# Designing a minibinder against an all-beta domain

A sheet that exposes aromatic side chains among polar and charged ones poses a problem of complementarity: a binder must cover the greasy surface without stranding the groups that need hydrogen bonds. Here the target is an Algoriphagus protein containing an alpha-amylase/branching enzyme C-terminal all-beta domain, and the binder is a helical protein of 71 residues. Every structure and binding outcome described below is a computational prediction, not a measurement.

Target sequence: MGEYMELHSFNRSQNPAYTNKAFAFARWDESQKLIVVTNFDEFQSVKTTLKLSPELLKAWNLKAGEREIKEVMFGKKKTTLRVTDTGAEIDLDFGPWESAVFEVR

Starting binder: SVEERAEELFERFKDDKSFVGFIRKLQLIASALGKPLVFTEESVDLLEQIAESDDDDFEELLQKLMSSIFS

Predicted structure:
Amino acid sequence: MGEYMELHSFNRSQNPAYTNKAFAFARWDESQKLIVVTNFDEFQSVKTTLKLSPELLKAWNLKAGEREIKEVMFGKKKTTLRVTDTGAEIDLDFGPWESAVFEVR
Amino acid sequence: SVEERAEELFERFKDDKSFVGFIRKLQLIASALGKPLVFTEESVDLLEQIAESDDDDFEELLQKLMSSIFS
């Protein structure tokens, strides 16, 4: 059984661009790191960012820099993960009801 | 049983397109993660509250539900 961490609370408190209809969580184990994101708005697209919490950054020990990450389950969506010494964020651009499972390497 | 409660809830709201769409989305996410969607007393209670709630309560209920199902 892998690890779980929701990212919604951190983004609602710390990220003014985050919307209340998006929901994101992380799942991982020794071999794979996933970010699961869903737009639960049935009518509106959402274009925003997702910040990775400090607890997640510590657990994943991500290398600084920018990289493209890709959706692995539902389609061919891709986005940019930006990592600095102080934080990380992922660009989100989702249509109504759209979900993605991004793999982070 | 919890399964019977879930079935009764889904039958009660079967004509609510938003709720049916929400349930279908949860099933797709669970399937994509290779994890069966298993209902507990807690998750069925939260689903019932979501089905009956307005937009003001949805965010809080959603957070609790997702943690209950996917943690």
């Amino acid at each position: 059984m892998g690890e779980y961490m929701e990212l919604h609370s951190f983004n609602r408190s710390q990220n003014p661009a985050y919307t209340n209809k998006a929901f994101a969580f992380a799942r991982w184990d020794e071999s794979q790191k996933l970010i699961v994101v869903t737009n639960f708005d049935e009518f509106q697209s959402v274009k925003t960012t997702l910040k990775l919490s400090p607890e997640l950054l510590k657990a994943w020990n991500l290398k600084a820099g920018e990289r493209e990450i890709k959706e692995v389950m539902f389609g061919k969506k891709k986005t940019t993960l930006r990592v600095t010494d102080t934080g990380a964020e992922i660009d989100l651009d989702f249509g109504p009801w759209e979900s993605a499972v991004f793999e982070v390497r | 049983s919890v399964e019977e409660r879930a079935e009764e809830l889904f039958e009660r709201f079967k004509d609510d397109k938003s709720f049916v769409g929400f349930i279908r989305k949860l099933q797709l996410i669970a399937s994509a993660l290779g994890k069966p969607l298993v209902f507990t007393e807690e998750s069925v209670d939260l689903l019932e509250q979501i089905a009956e709630s307005d937009d003001d309560d949805f965010e809080e209920l959603l957070q609790k539900l997702m943690s209950s199902i996917f943690s």

The binder's helices 2 and 4 face the target's Phe23, Phe25, Phe40 and Trp97 and their polar neighbors. Each variant is made from, and compared with, the parent sequence, meaning the best design so far.

## 1. p.Glu59Leu and p.Gln63Trp

On binder helix 4, Glu59 forms a salt bridge with the target's Arg12, hydrogen-bonds to its His8 and rests against its Asn20. Binder Gln63 hydrogen-bonds to target Ser9 and lies on Phe23. There is reason to expect that these changes make binding much weaker. No reliable complex emerges. Leucine cannot pair with arginine, and tryptophan may be too bulky, but their effects cannot be separated.

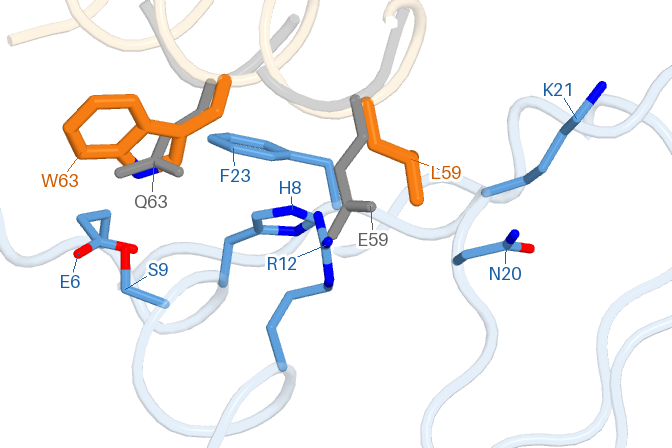
Changes p.Glu59Leu and p.Gln63Trp near target His8, Ser9, Arg12 and Phe23, with old side chains gray, new ones orange and target residues blue. Here and below, any dashes link polar atoms that lie close in one sampled model; only those that persist from model to model count as bonds in the text.

## 2. p.Lys25Thr and p.Phe70Glu

Binder Lys25, on helix 2, lies against target Thr38, Trp97 and Ser99, hydrogen-bonding to Ser99 and the Trp97 backbone. Binder Phe70, near the end of helix 4, covers target Tyr4 and Phe25 and makes a backbone hydrogen bond to Arg27. Once these changes are made, the predicted interaction is severely undermined. The binder's placement becomes uncertain. Threonine is probably too short for lysine's partners, and glutamate brings charge to an aromatic patch; either could be responsible.

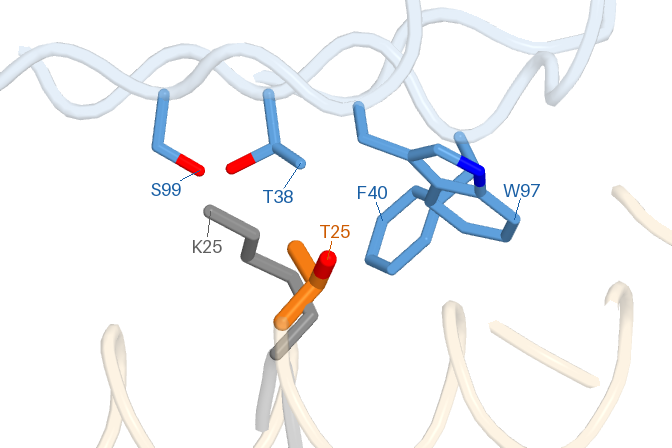
Change p.Lys25Thr beside target Thr38, Phe40, Trp97 and Ser99.

## 3. p.Glu59Arg and p.Ser67Asn

Binder Glu59 pairs with target Arg12, while binder Ser67, farther along helix 4, only grazes target Tyr4. This variant is predicted to bind less tightly than the parent sequence. Asn67 gains packing and a hydrogen bond with Tyr4. Arg59 hydrogen-bonds to target Asn20 but puts a positive charge beside Arg12, and binder Gln63 loses its bond to Ser9. Exchanging attraction for repulsion is the likeliest cost.

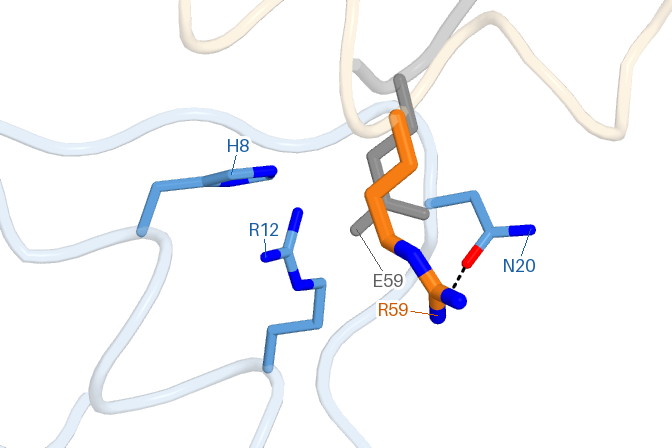
Change p.Glu59Arg beside target His8, Arg12 and Asn20.

## 4. p.Met66Tyr

Binder Met66, on helix 4, nestles among the target's Phe23, Phe25 and Phe40. There is reason to expect that tyrosine here weakens binding. It touches the same rings, but helix 2 loses packing: Lys25 against target Trp97, Leu26 against Phe40 and Ile29 against Thr38. A rigid ring may prop the neighboring helix away from the sheet.

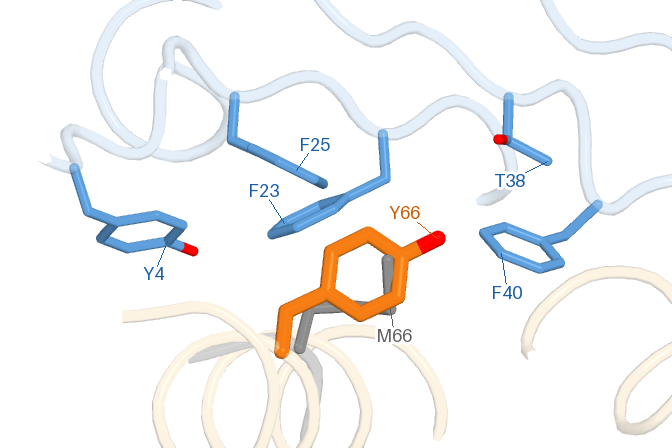
Change p.Met66Tyr among target Phe23, Phe25 and Phe40.

## 5. p.Met66Phe

The same binder methionine, lodged in the target's phenylalanine cluster, now becomes a ring without a hydroxyl. Once this change is made, the modelled interaction is weakened. Phe66 reaches the cluster, yet binder Leu26 and Ile29 again lose target Phe40 and Thr38. The shared result points to ring shape and bulk, since flexible methionine can adapt to the available space.

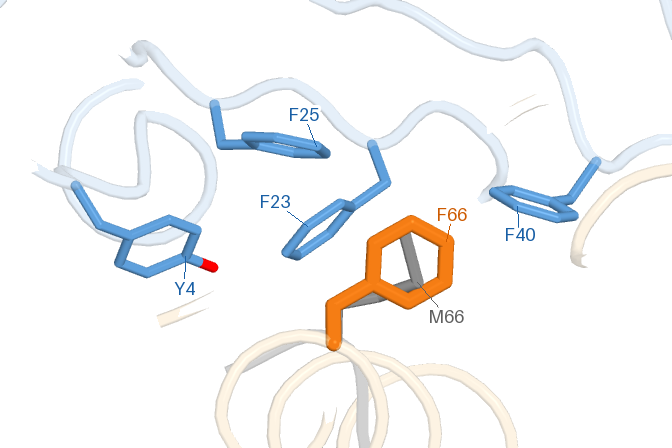
Change p.Met66Phe among target Tyr4, Phe23, Phe25 and Phe40.

## 6. p.Ser18Val and p.Leu33His

On binder helix 2, Ser18 hydrogen-bonds to target Glu42, and Leu33 sits against target Phe25 and Val36. The variant is predicted to bind far less tightly than the parent sequence. No dependable binding geometry is found. Valine removes a hydroxyl, and histidine puts a polar ring on a hydrophobic surface. The latter seems more costly, although neither is tested alone.

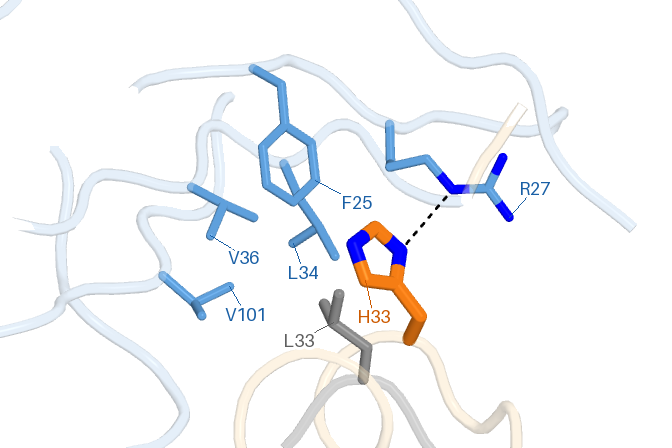
Change p.Leu33His near target Phe25, Arg27 and Val36.

## 7. p.Lys25Gln

Binder Lys25 reaches across target Thr38 to hydrogen-bond with Ser99 and the Trp97 backbone. There is reason to expect that glutamine makes binding stronger. Gln25 keeps those bonds and lies against target Phe40 and Trp97, while binder Ala32 gains contact with target Val101 and binder Ser67 with Tyr4. A neutral amide probably satisfies these partners without the cost of partly burying a charge. This variant becomes the parent sequence.

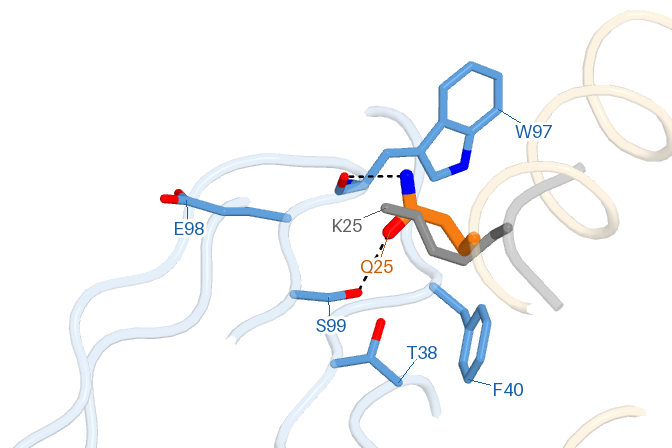
Change p.Lys25Gln beside target Thr38, Phe40, Trp97 and Ser99.

## 8. p.Ser31Pro and p.Leu62Gln

Binder Ser31, within helix 2, brushes target Met73; binder Leu62, on helix 4, bridges target Phe23 and Phe40. Once these changes are made, the predicted interaction is greatly weakened. Pro31 makes no lasting contact, and Gln62 retains only Phe23. Binder Leu33 gains target Val36, but Leu26 loses Phe40 and Ala32 loses Val101. Proline may distort the helix, and an amide is a poor match for two phenyl rings.

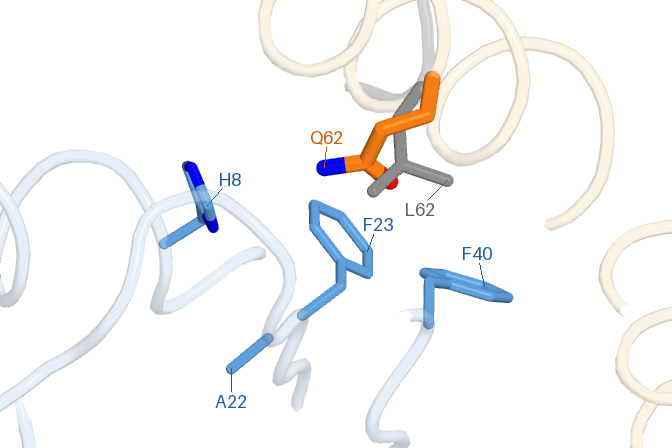
Change p.Leu62Gln near target Phe23 and Phe40.

## 9. p.Lys35Gly and p.Phe70Ile

Lys35, in a binder loop, sits near the like-charged target Arg27. Binder Phe70 rests on target Phe25, its backbone bonded to Arg27. This variant is predicted to bind less tightly than the parent sequence. Gly35 has no persistent contact. Ile70 keeps the backbone bond and touches Tyr4, Phe25 and Arg27, but binder Ala32, Met66 and Ser67 lose target Val101, Phe40 and Tyr4, respectively. A floppier loop or the missing ring may outweigh the relief of repulsion.

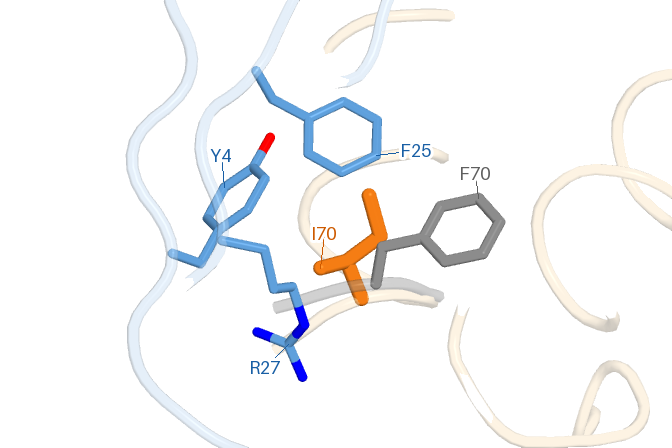
Change p.Phe70Ile beside target Tyr4, Phe25 and Arg27.

## 10. p.Ile29Val and p.Phe58His

Binder Ile29, on helix 2, covers target Val36 and Thr38; binder Phe58, on helix 4, lies against target Lys21 and Phe40. There is reason to expect that these changes weaken binding. Val29 only skims the sheet, His58 holds no stable contact, and binder Ala32 loses target Val101. Both changes reduce hydrophobic coverage, so both may contribute.

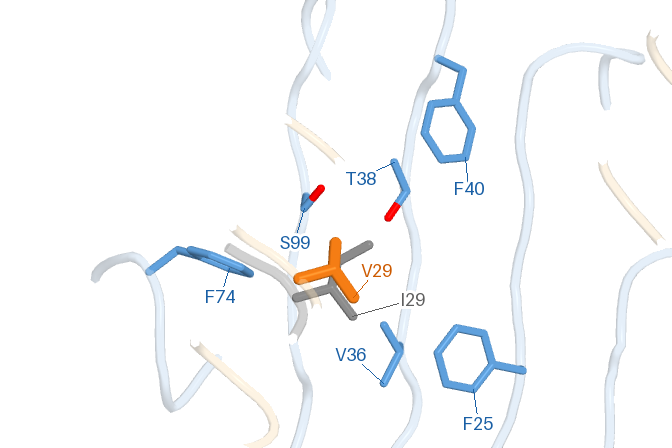
Change p.Ile29Val near target Phe25, Val36 and Thr38.

## 11. p.Phe22Tyr and p.Lys35Gln

Binder Phe22, on helix 2, contacts target Phe40, and binder Lys35 remains close to target Arg27. Once these changes are made, the predicted interaction is strengthened. Tyr22 lies against both Phe40 and Trp97, while neutral Gln35 just brushes Arg27. Binder Ser18 loses its bond to target Glu42, and Leu26 its packing on Phe40. Broader aromatic contact and reduced repulsion are both plausible causes, and both changes enter the parent sequence.

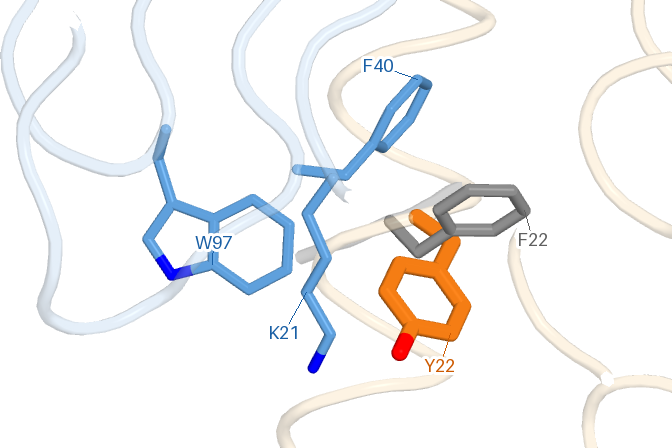
Change p.Phe22Tyr beside target Lys21, Phe40 and Trp97.

## 12. p.Asp55Glu

Binder Asp55, on helix 4, now scarcely reaches target Lys21. With glutamate, the variant is predicted to bind about as tightly as the parent sequence. The longer side chain forms a salt bridge with Lys21, but water probably competes well for such a peripheral pair. The change is not kept.

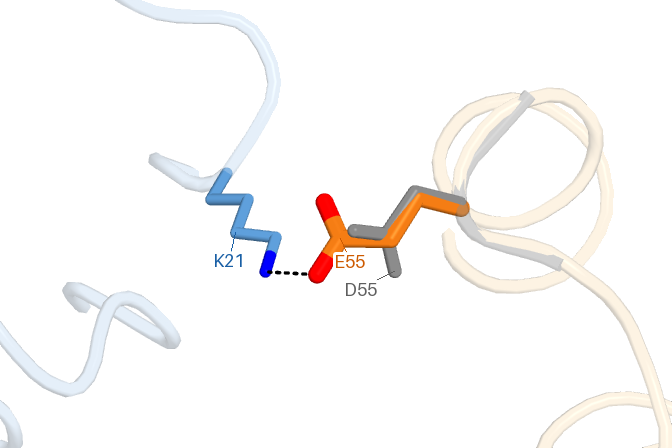
Change p.Asp55Glu beside target Lys21.

## 13. p.Gln63Val and p.Ser67His

Binder Gln63 hydrogen-bonds to target Glu6 and Ser9 and touches Phe23; binder Ser67 rests on target Tyr4. There is reason to expect that these changes strengthen binding. Val63 fits against Glu6, His8 and Phe23, and His67 adds a backbone hydrogen bond to its contact with Tyr4. Binder Phe58 and Glu59 lose packing on target Phe40 and His8, respectively. A snugger local fit may outweigh the lost bonds, though neither change can be credited alone. Both enter the parent sequence.

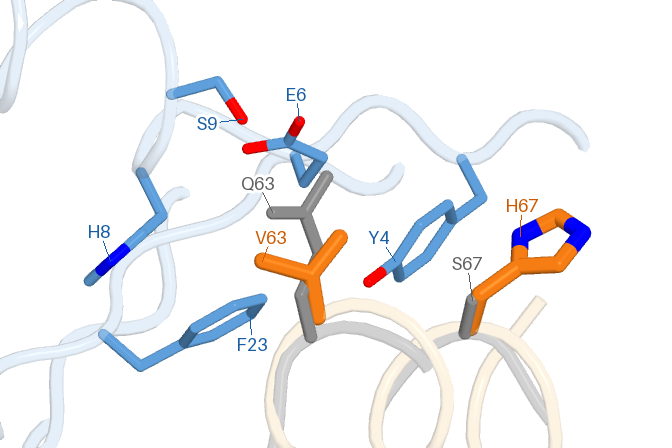
Changes p.Gln63Val and p.Ser67His near target Tyr4, Glu6, His8, Ser9 and Phe23.

## 14. p.Lys17Ser and p.Leu26Phe

On binder helix 2, Lys17 grazes target Glu42 and Trp97, and Leu26 grazes target Phe40. Once these changes are made, the predicted interaction stays about the same. Ser17 hydrogen-bonds to Glu42 and Phe26 settles on Phe40, but binder Gln25 loses a bond to target Thr38 and binder Phe70 loses Tyr4. Gains and losses may cancel, and the parent sequence stands.

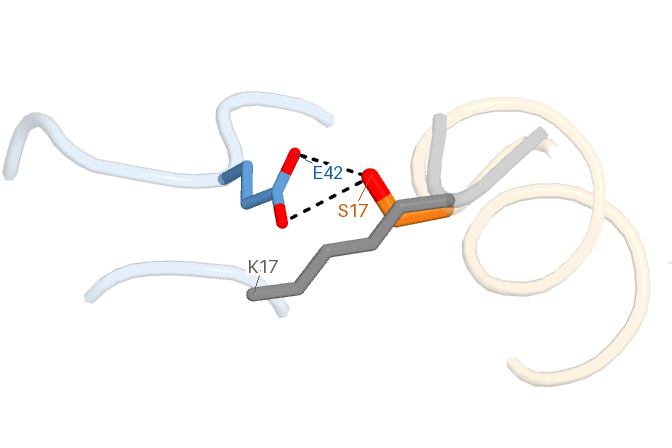
Change p.Lys17Ser beside target Glu42.

## 15. p.Ser53Ala

Ser53, in a binder loop, has no regular partner on the target. The alanine variant is predicted to bind much as the parent sequence does. Alanine also stays clear of the target, which probably explains the indifference. It is not adopted.

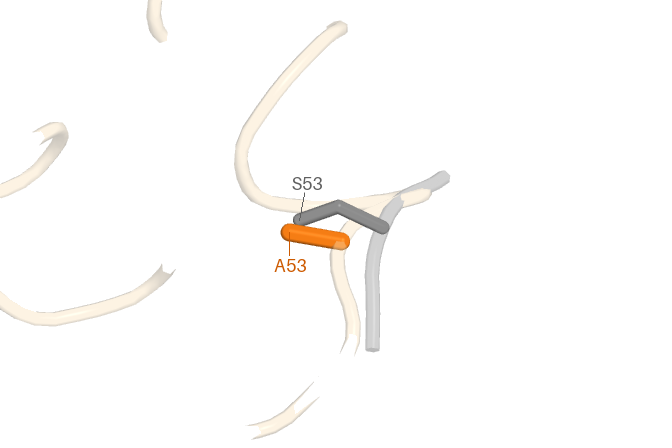
Change p.Ser53Ala, with no target residue near enough to draw.

## 16. p.Leu26Phe and p.Glu52Lys

Binder Leu26 lightly touches target Phe40, while Glu52, on binder helix 3, lies off the interface. There is reason to expect that these changes make binding neither stronger nor weaker. Phe26 again meets Phe40, and Lys52 finds no partner. The contacts do not explain why the extra packing brings no gain. Neither change is kept.

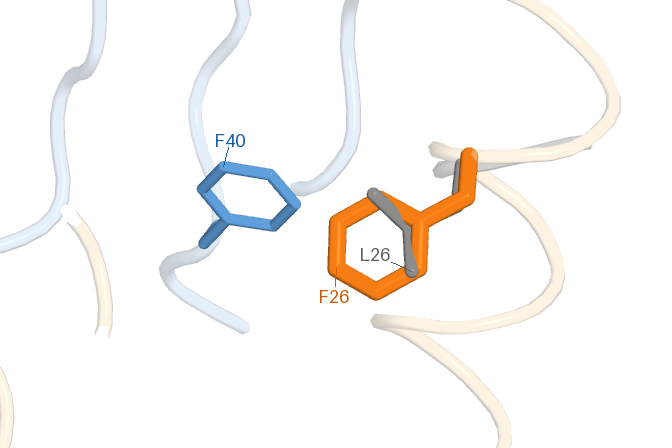
Change p.Leu26Phe beside target Phe40.

## 17. p.Ser18Ala

Binder Ser18 now makes only glancing contact with target Trp97. Once it becomes alanine, the modelled interaction is essentially preserved. Ala18 is equally marginal, and binder Leu26 regains target Phe40. The hydroxyl appears dispensable in this parent sequence, which is left unchanged.

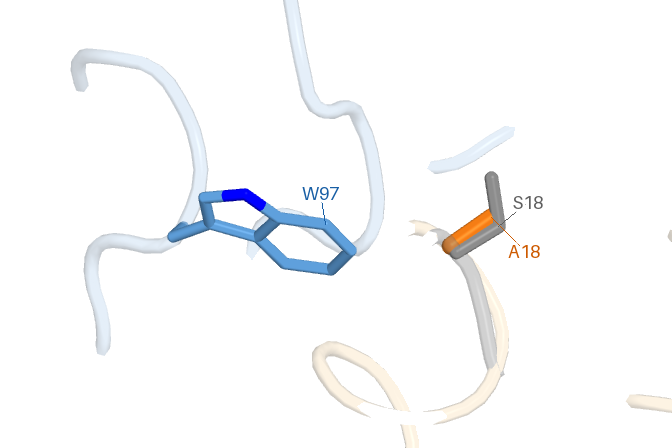
Change p.Ser18Ala near target Trp97.

## 18. p.Lys17Ser and p.Ser53Ala

Binder Lys17 skirts target Glu42 and Trp97, and binder Ser53 has no lasting contact. This variant is predicted to bind about as tightly as the parent sequence. Ser17 again hydrogen-bonds to Glu42, while Ala53 remains uninvolved. A bond at the rim probably does little more than replace one to water. Neither change is carried forward.

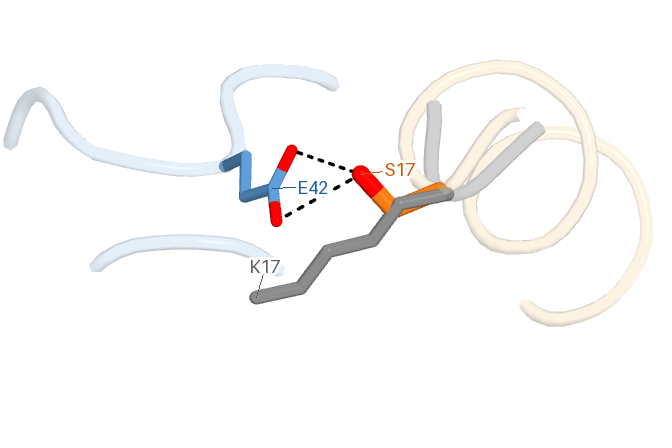
Change p.Lys17Ser near target Glu42.

## What the target asks of a binder

The best design is variant 13, which carries p.Phe22Tyr, p.Lys25Gln, p.Lys35Gln, p.Gln63Val and p.Ser67His. Its interface is modelled with confidence, and its predicted binding is far better than that of the starting binder.

Final binder: SVEERAEELFERFKDDKSFVGYIRQLQLIASALGQPLVFTEESVDLLEQIAESDDDDFEELLVKLMHSIFS

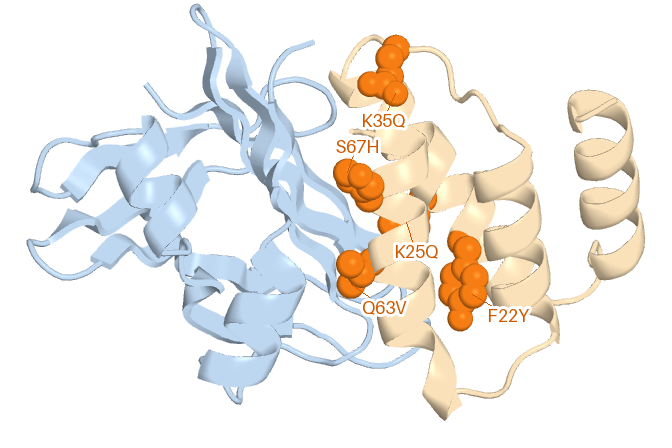
The final complex, with the target pale blue, the binder pale orange and side chains that differ from the start as orange spheres.

The predictions favor a well-fitted hydrophobic center. Binder Ile29, Leu33, Leu62 and Met66 cover the surface formed by target Phe23, Phe25, Val36, Thr38 and Phe40. Binder Ala32 sits against target Met73, Phe74 and Val101, and binder Phe58 against Lys21. Rings are favored at the flanks: binder Tyr22 on target Phe40 and Trp97, with a hydrogen bond to Lys21, and binder His67 and Phe70 by target Tyr4. Compact Val63 suits the target's His8 and Phe23.

Among polar residues, the predictions favor a neutral amide at binder position 25 for target Thr38, Ser99 and the Trp97 backbone, an acid at 59 for target Arg12, and glutamine at 35 near target Arg27. They disfavor rings at binder position 66 and, on evidence from paired changes only, a positive charge at 59, proline within helix 2, and smaller or more polar residues in the hydrophobic center. Added contacts at binder positions 17, 26 and 55 bring no clear predicted gain.